Researcher: What surface of the target, the tellurite resistance protein TerB from Bacteroidota, does this antibody Fv cover?

The target sequence is: MILEFYQNIGKLFYAIAAADKKVHPTELSKLKGLVKEKWLDVDLTENDESKDAAKHIEIVFDRLKNKALDAETCFEDFLTFKKNHPSLFTADVKMLIMKTANGIATSFSGLNKSELIMLAKLDIELKN

The starting Fv is: VH: QITLKESGPTLVKPTQTLTLTCTFSGFPLISSTDGDSWIRQPPGKALEWLASITSKDNKYYNPSLKSRLTVTKDTSKNQVVLTMTNMDPVDTATYYCARIVVFPLDYWGQGTLVTVSS VL: DIQMTQSPSSLSTSVGDRVTITCRASQDIGKLLAWYQQKPGKAPKLLIYDASILQSGVASRFSGSGSGTDFTFTISSLQPEDVATYFCQQDFDDVYTFGQGTKLEIK

A model of the two together, with the target as the first chain:
């Protein structure tokens, strides 16, 4: 469950970064740095296997980029996962997700409409 | 937890059509990035990928077998169906279904042995 | 199709030995290479994906390396429960291709 949670967080963050259909290598590096910064201190469990949230999320980024998966598809997978596992999405987790998502969207040159639309949809879905 | 189970006939006569069903339990098969793959393994031989179907109904087939294969899904039953025409004794194999998620082929059914003989 | 050539086809060695299996792709596949373990009568089990990343719950004695066309799978210290057939699989494109397998036995 914890690994699947981080996989779906990675799908979400990749989707935001790839909303305009391209994730350039410099943008990927910024994304990885931002995820590491904000998720470094995440302690969802006390066991060693799940302490490195940023590492798990980074692995998913690399996989999704290498497979060139569609951003909307990854976003919908995240929403489906949240719908099926509401207890994992505490207030603190939702806040961290929104902070990270906003950081990703504002880190790239030229914030675009695709990213804004996806962020707005995410905000609505997380409040539910 | 996701589980997969293959079902269908275990004995098929030459020239007949084989129909196999993969039934998923746990999460719906049809989440946006998930798909199903069919893989077979003749006794003592290598694995051979047959076909895949994604949640968006994209279908992919092994080029050497494409004319004999059809893959479909039934989202209401959480099922994926493989049809393989004109069966021959060389098609005797264990047939597996496996779910594609973010990571490659990380969920496999137990497999079903299909024997093709008269 | 991307062809995967695996070597050796079989290997017999002793408990505690280091085991090395190689896989070569007919074209550059980046790091999109997985390693599976299959015990007799069982479905394959994913051990390593993206050439070097251990699947959750897989013992640390298993490792993988490589990129492009040449890939290596290693068991650092063979254990009795590691007797199995091992194979690689490319997932660079939508047409999966498997290596022919390496049967690993204990002397």
């Amino acid at each position: 469950m914890i690994l699947e949670f981080y996989q779906n967080i990675g799908k979400l963050f990749y989707a935001i970064a790839a909303a305009d259909k391209k994730v350039h290598p410099t943008e990927l590096s910024k994304l990885k740095g931002l995820v590491k910064e904000k998720w470094l201190d995440v302690d969802l469990t006390e066991n060693d296997e799940s302490k490195d949230a940023a590492k798990h999320i980074e692995i998913v980024f690399d996989r999704l980029k290498n497979k060139a998966l569609d951003a909307e598809t990854c976003f919908e997978d995240f929403l489906t996962f949240k719908k099926n596992h509401p207890s994992l999405f505490t207030a603190d987790v939702k806040m961290l997700i929104m902070k990270t998502a906003n950081g990703i969207a504002t880190s790239f040159s030229g914030l675009n409409k695709s990213e804004l639309i996806m962020l707005a949809k995410l905000d609505i879905e997380l409040k539910n | 937890q996701i589980t997969l189970k293959e079902s269908g006939p275990t004995l098929v006569k030459p020239t007949q059509t084989l129909t196999l069903t993969c039934t998923f339990s746990g999460f719906p098969l049809i989440s946006s990035t998930d798909g199903d793959s069919w893989i077979r393994q003749p006794p003592g031989k290598a694995l051979e990928w047959l076909a895949s179907i994604t949640s968006k109904d994209n279908k992919y087939y092994n080029p050497s077998l494409k004319s004999r294969l059809t893959v479909t899904k039934d989202t209401s039953k959480n099922q994926v169906v493989l049809t393989m025409t004109n069966m021959d004794p060389v098609d005797t194999a264990t047939y597996y279904c496996a779910r594609i998620v973010v990571f490659p082929l990380d969920y496999w059914g137990q497999g079903t042995l299909v024997t093709v003989s008269s | 199709d991307i062809q995967m050539t695996q070597s050796p086809s079989s290997l017999s060695t002793s408990v505690g030995d280091r085991v090395t299996i190689t896989c070569r792709a007919s074209q550059d596949i980046g790091k999109l290479l997985a390693w599976y373990q299959q015990k007799p009568g069982k479905a394959p089990k994913l051990l390593i994906y993206d050439a070097s990343i251990l699947q959750s719950g897989v013992a640390s004695r298993f490792s993988g390396s490589g990129s492009g066309t040449d890939f290596t799978f290693t068991i650092s210290s063979l254990q009795p429960e590691d007797v199995a057939t091992y194979f690689c699989q490319q997932d660079f494109d939508d047409v999966y291709t498997f290596g022919q397998g390496t049967k690993l036995e204990i002397k």

Modeller: A mostly helical face that mixes charged, polar and hydrophobic side chains. All structures and outcomes here are computed predictions, not laboratory measurements. Antibody residues carry H: or L: for the heavy or light chain and are numbered sequentially along each, while target residues have no prefix.

At the start, CDR-H1 lies against Lys11, Thr73 and Asp77, and CDR-H3 reaches Gln7, Lys11 and Arg63. The light chain covers Ile59, Arg63, Asn66 and Lys67. Each round edits the running best and is judged against it.

Researcher: The first round is H:F27Q, in CDR-H1. What happens?

Modeller: It gives a predicted loss, so the starting design stays. H:Phe27 only grazes Glu4, and the glutamine variant cannot be placed reliably. So faint a contact explains little, though the ring may help support its own loop.

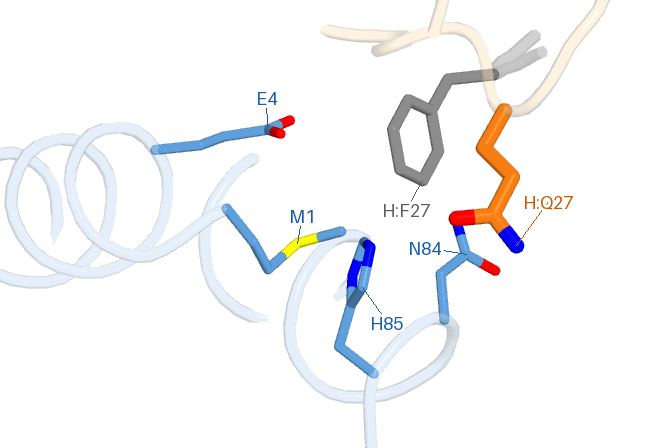
H:F27Q laid onto the earlier design's pose, with the old side chain gray, the new one orange, and target residues Met1, Glu4, Asn84 and His85 blue. Throughout, dashed lines are the polar contacts of just the one model drawn; a bond that most other predictions lack is treated as absent in the text.

Researcher: What about L:D91Y, in CDR-L3?

Modeller: It is predicted to destabilize the complex greatly, and is dropped. L:Asp91 forms salt bridges with Arg63 and Lys67, plus a backbone hydrogen bond to Lys67. With tyrosine, no dependable pose emerges. A small acid probably suits these basic residues much better than a bulky, neutral ring.

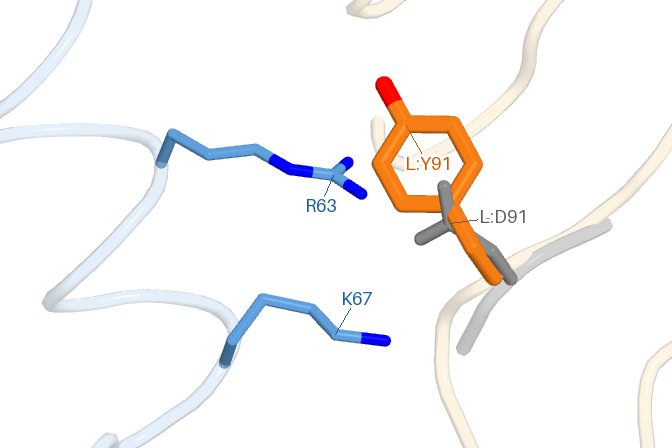
L:D91Y laid onto the earlier design's pose, with target residues Arg63 and Lys67.

Researcher: And H:P104L, in CDR-H3?

Modeller: It outperforms in silico and becomes the running best. Leucine rests against Arg63 as proline did, but the pose shifts. H:Ser31 gains a hydrogen bond to Lys11, H:Thr33 packs against that lysine, and H:Phe103 meets Lys67. In exchange, H:Thr33 gives up its packing with Thr73 and its hydrogen bonds to Asp77. Removing proline's backbone constraint may let the loops settle more favorably.

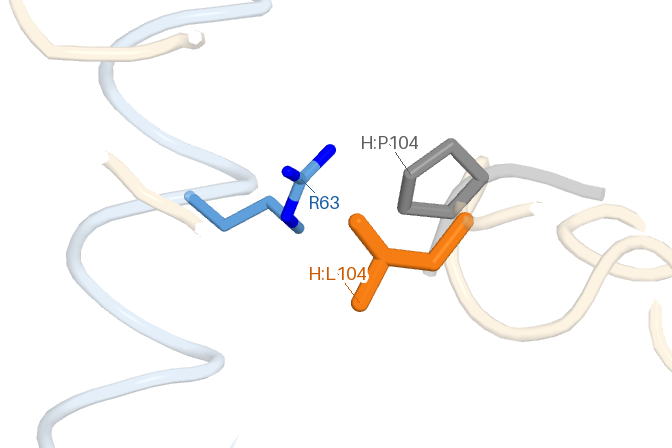
H:P104L with target residue Arg63.

Researcher: With that leucine in place, how does H:I30V fare in CDR-H1?

Modeller: The predicted effect is neutral, so isoleucine stays. H:Ile30 leans on Thr80, while valine, one carbon smaller, makes no lasting target contact. That packing seems to contribute little.

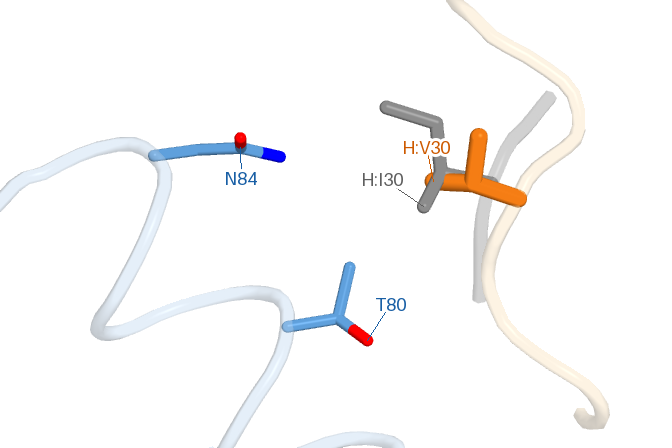
H:I30V with target residues Thr80 and Asn84.

Researcher: What does H:S31R do, next door?

Modeller: The variant is far less likely to bind, by the model, and is set aside. H:Ser31 hydrogen-bonds to Lys11 and Asp77, whereas the arginine variant has no trustworthy pose. Arginine could in principle pair with Asp77, but its length and its positive charge near Lys11 may be hard to accommodate.

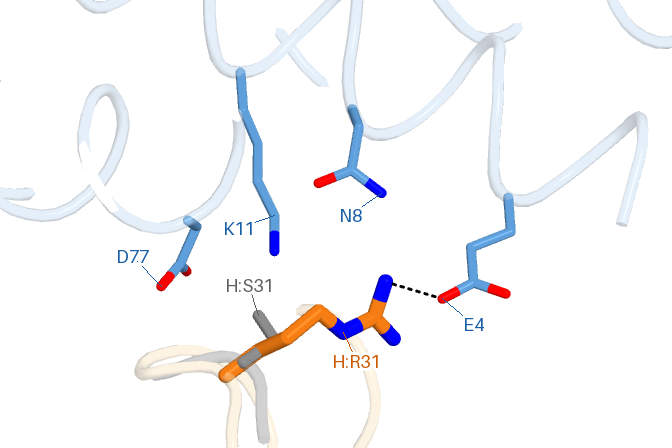
H:S31R with target residues Glu4, Asn8, Lys11 and Asp77.

Researcher: How about L:D50Q, in CDR-L2?

Modeller: It performs about the same in silico and is not carried forward. The salt bridge from L:Asp50 to Arg63 gives way to glutamine packing against Arg63 and hydrogen-bonding to the backbone of Ile59. Elsewhere, H:Ile30 leaves Thr80, and the framework residue L:Tyr49 loses a hydrogen bond to His56. The new contacts may offset the losses, so a charge here appears replaceable.

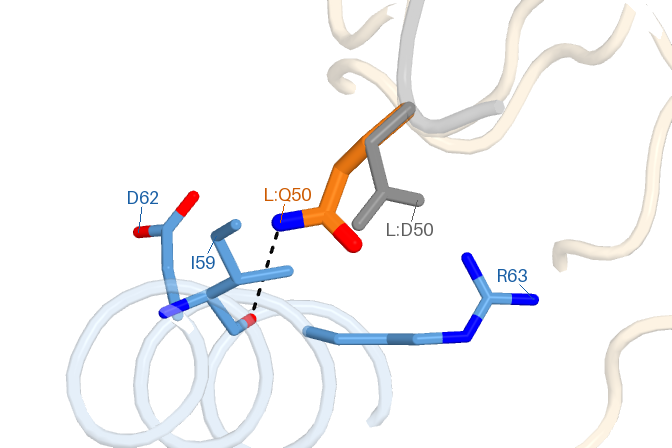
L:D50Q with target residues Ile59, Asp62 and Arg63.

Researcher: What comes of H:D106I, in CDR-H3?

Modeller: The predicted effect is negative, and aspartate is retained. Neither residue holds a steady contact with the target. H:Phe27 gains packing against Glu4, while L:Tyr49 loses its hydrogen bond to His56. These changes do not clearly explain the result; the aspartate may help shape the base of the loop.

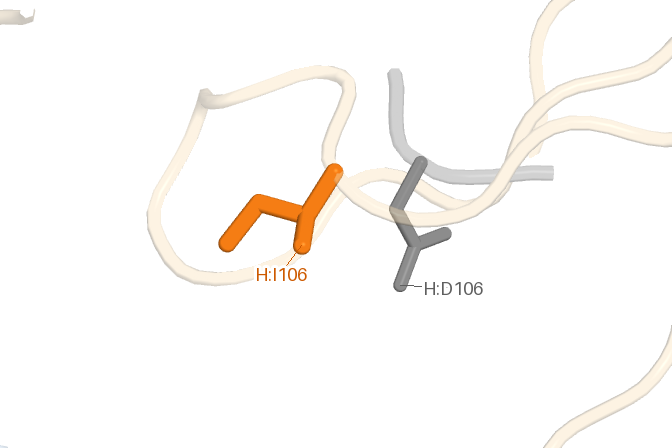
H:D106I, with no target residue close enough to be drawn.

Researcher: And L:F92V, in CDR-L3?

Modeller: There is no clear predicted gain or loss, so the running best stands. Both side chains merely brush Lys67. The contacts of H:Ile30 with Thr80 and L:Tyr49 with His56 disappear, apparently at little cost.

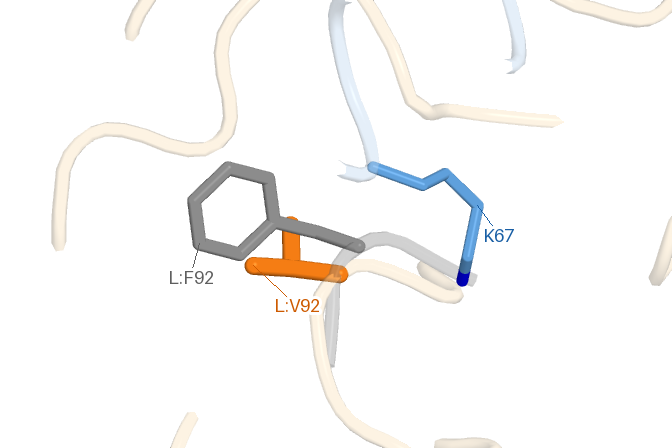
L:F92V with target residue Lys67.

Researcher: What about a polar residue there, L:F92Q?

Modeller: It also comes out level in silico, and phenylalanine stays. Glutamine has the same glancing contact with Lys67. Since aromatic, branched and polar side chains fare alike, this position seems peripheral.

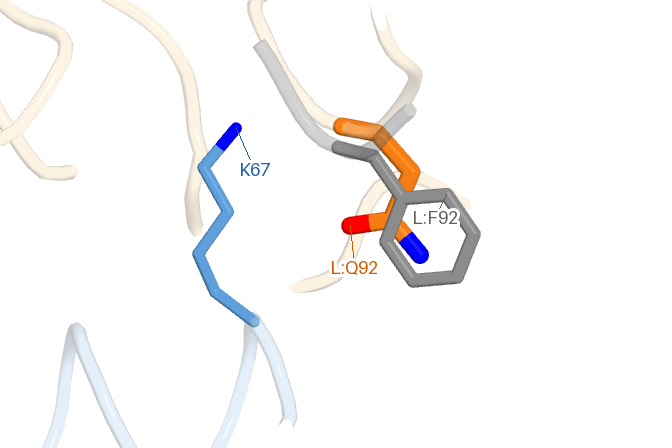
L:F92Q with target residue Lys67.

Researcher: Back in CDR-H1, what does H:S31L do?

Modeller: It brings a large predicted gain and joins H:P104L in the running best. Serine's hydrogen bonds to Lys11 and Asp77 are replaced by leucine packing against Asp77 and Thr80. H:Thr33 recovers its hydrogen bonds to Asp77, and H:Phe103 gains a backbone hydrogen bond to Arg63, though L:Tyr49 loses its bond to His56.

Set beside serine and arginine, leucine suggests that this spot favors moderate, uncharged bulk. It may fill space against the helix while its neighbors supply the hydrogen bonds.

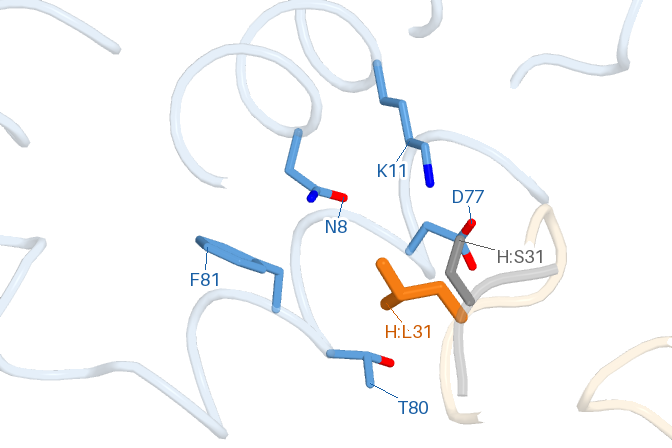
H:S31L with target residues Asn8, Lys11, Asp77, Thr80 and Phe81.

Researcher: On that design, how does L:D93E fare in CDR-L3?

Modeller: The variant is about as likely to bind, by the model, so aspartate remains. Either acid only skims Lys67, and glutamate's extra reach yields no salt bridge.

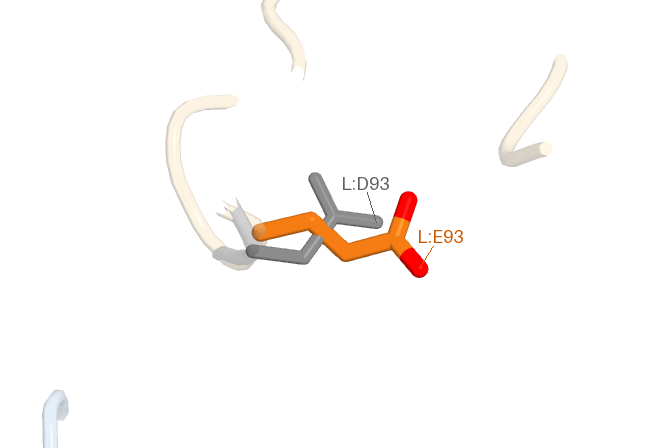
L:D93E, with no target residue near enough to be drawn.

Researcher: What happens with H:T33N, in CDR-H1?

Modeller: It underperforms by a wide margin in silico and is discarded. H:Thr33 packs against Lys11 and hydrogen-bonds to both Lys11 and Asp77, with a backbone bond to Asp77 as well. The asparagine variant's pose is uncertain. Asparagine can form hydrogen bonds too, so threonine's compact, branched shape and the placement of its hydroxyl probably matter.

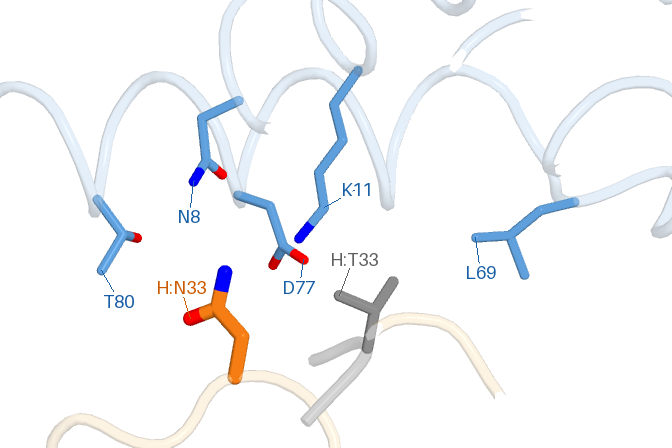
H:T33N laid onto the earlier design's pose, with target residues Asn8, Lys11, Leu69, Asp77 and Thr80.

Researcher: And H:V102L, in CDR-H3?

Modeller: That edit is predicted to stabilize the complex and enters the running best. Leucine keeps valine's backbone hydrogen bond to Arg63 and adds packing against Gln7 and Val60. The longer side chain seems to reach surface that valine cannot, outweighing the loss of H:Ile30's contact with Thr80 and a hydrogen bond from H:Thr33 to Asp77.

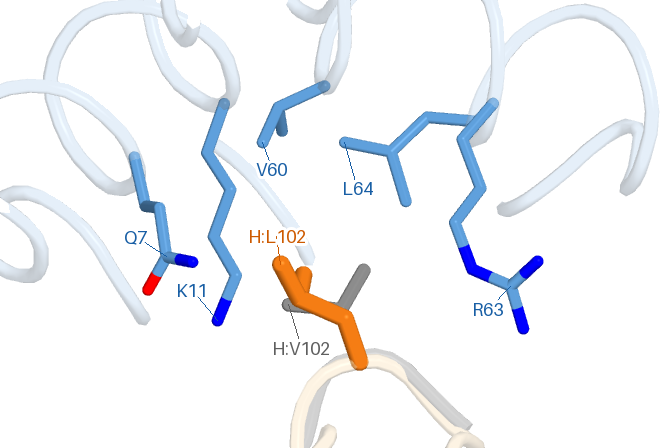
H:V102L with target residues Gln7, Lys11, Val60, Arg63 and Leu64.

Researcher: In the same loop, what about H:L104W?

Modeller: The result is a predicted loss, so leucine is kept. Tryptophan still lies against Arg63. H:Ile30 regains Thr80 and H:Leu102 meets Lys11, but L:Tyr49 no longer packs against Ile59. The contacts alone do not settle the cause, though the large ring may disturb how the light chain sits.

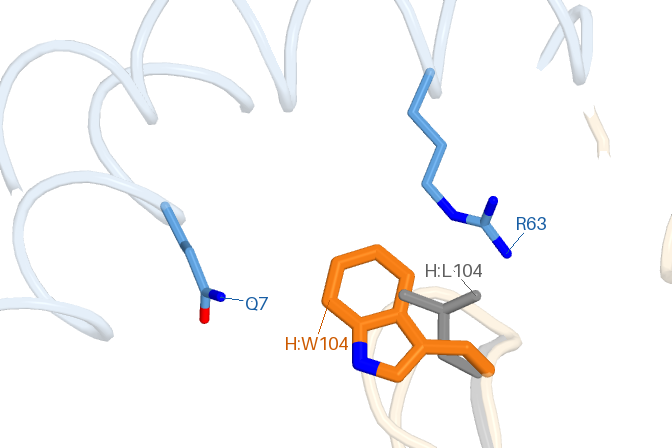
H:L104W with target residues Gln7 and Arg63.

Researcher: How does L:G30N do, in CDR-L1?

Modeller: The prediction is essentially unchanged, and glycine stays. L:Gly30 has no persistent target contact, while asparagine rests against Asn66. An added contact need not bring a predicted gain.

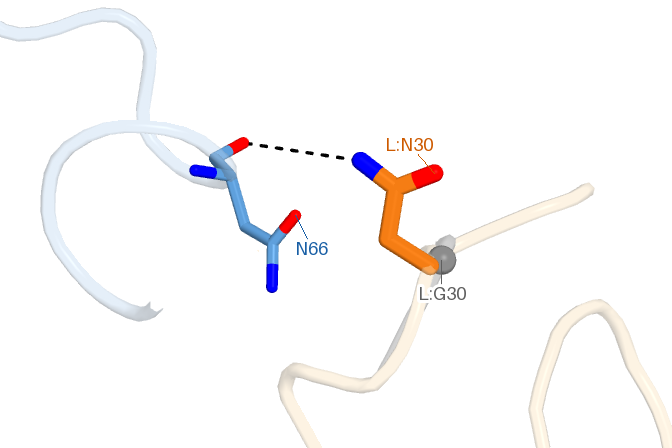
L:G30N with target residue Asn66.

Researcher: And H:T33W, in CDR-H1?

Modeller: The predicted effect is strongly negative, so threonine remains. In the running best, H:Thr33 hydrogen-bonds to Lys11 and packs against it. Tryptophan instead lies against Leu69, Thr73 and Cys74, while H:Leu102 picks up packing with Lys11. That added surface apparently cannot replace threonine's fit. Together with the asparagine result, this suggests that both size and hydrogen-bond geometry count here.

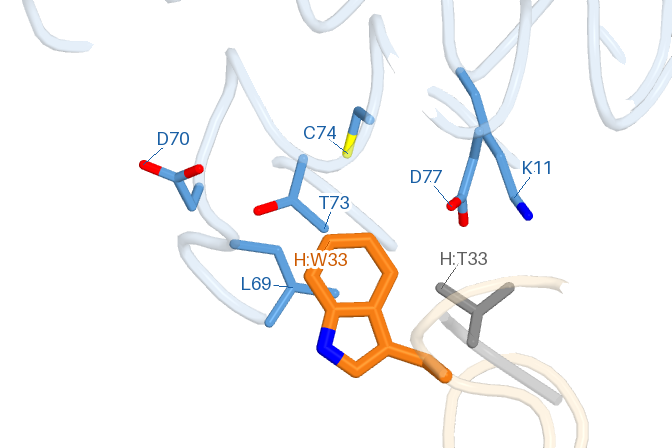
H:T33W with target residues Lys11, Leu69, Asp70, Thr73, Cys74 and Asp77.

Researcher: Which design is best overall?

Modeller: The one carrying H:P104L, H:S31L and H:V102L. It far outperforms the start in silico, and its interface is predicted with confidence.

Its sequence is: VH: QITLKESGPTLVKPTQTLTLTCTFSGFPLILSTDGDSWIRQPPGKALEWLASITSKDNKYYNPSLKSRLTVTKDTSKNQVVLTMTNMDPVDTATYYCARIVLFLLDYWGQGTLVTVSS VL: DIQMTQSPSSLSTSVGDRVTITCRASQDIGKLLAWYQQKPGKAPKLLIYDASILQSGVASRFSGSGSGTDFTFTISSLQPEDVATYFCQQDFDDVYTFGQGTKLEIK

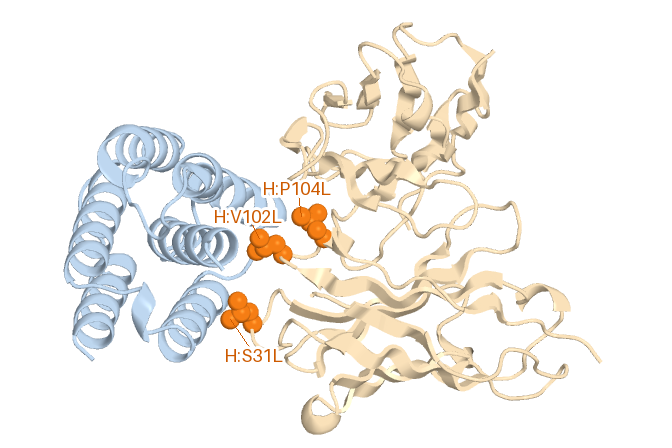
The whole final complex, with the target pale blue, the binder pale orange, and the side chains changed by H:S31L, H:V102L and H:P104L as orange spheres.

Researcher: So what does this target want from a binder?

Modeller: The predictions favor medium-sized aliphatic side chains against its helices: H:Leu31 on Asp77 and Thr80, H:Leu102 on Gln7 and Val60, and H:Leu104 on Arg63. Even charged and polar target residues offer carbon surface to pack against.

They also favor keeping specific polar partners, namely threonine at H:33 for Lys11 and a small acid at L:91 beside Arg63 and Lys67. Other modelled contacts were not tested by edits: H:Ser32 hydrogen-bonds to Asp77, H:Phe103 covers Lys67 and Leu69, L:Leu32 meets Asn66 and Lys67, and L:Tyr49 and L:Ile53 rest on Ile59.

The predictions argue against arginine at H:31, asparagine or tryptophan at H:33, tyrosine at L:91 and tryptophan at H:104. They also favor retaining H:Phe27 and H:Asp106, despite little or no target contact. Positions H:30, L:30, L:50, L:92 and L:93 tolerate the edits tried, without a predicted gain.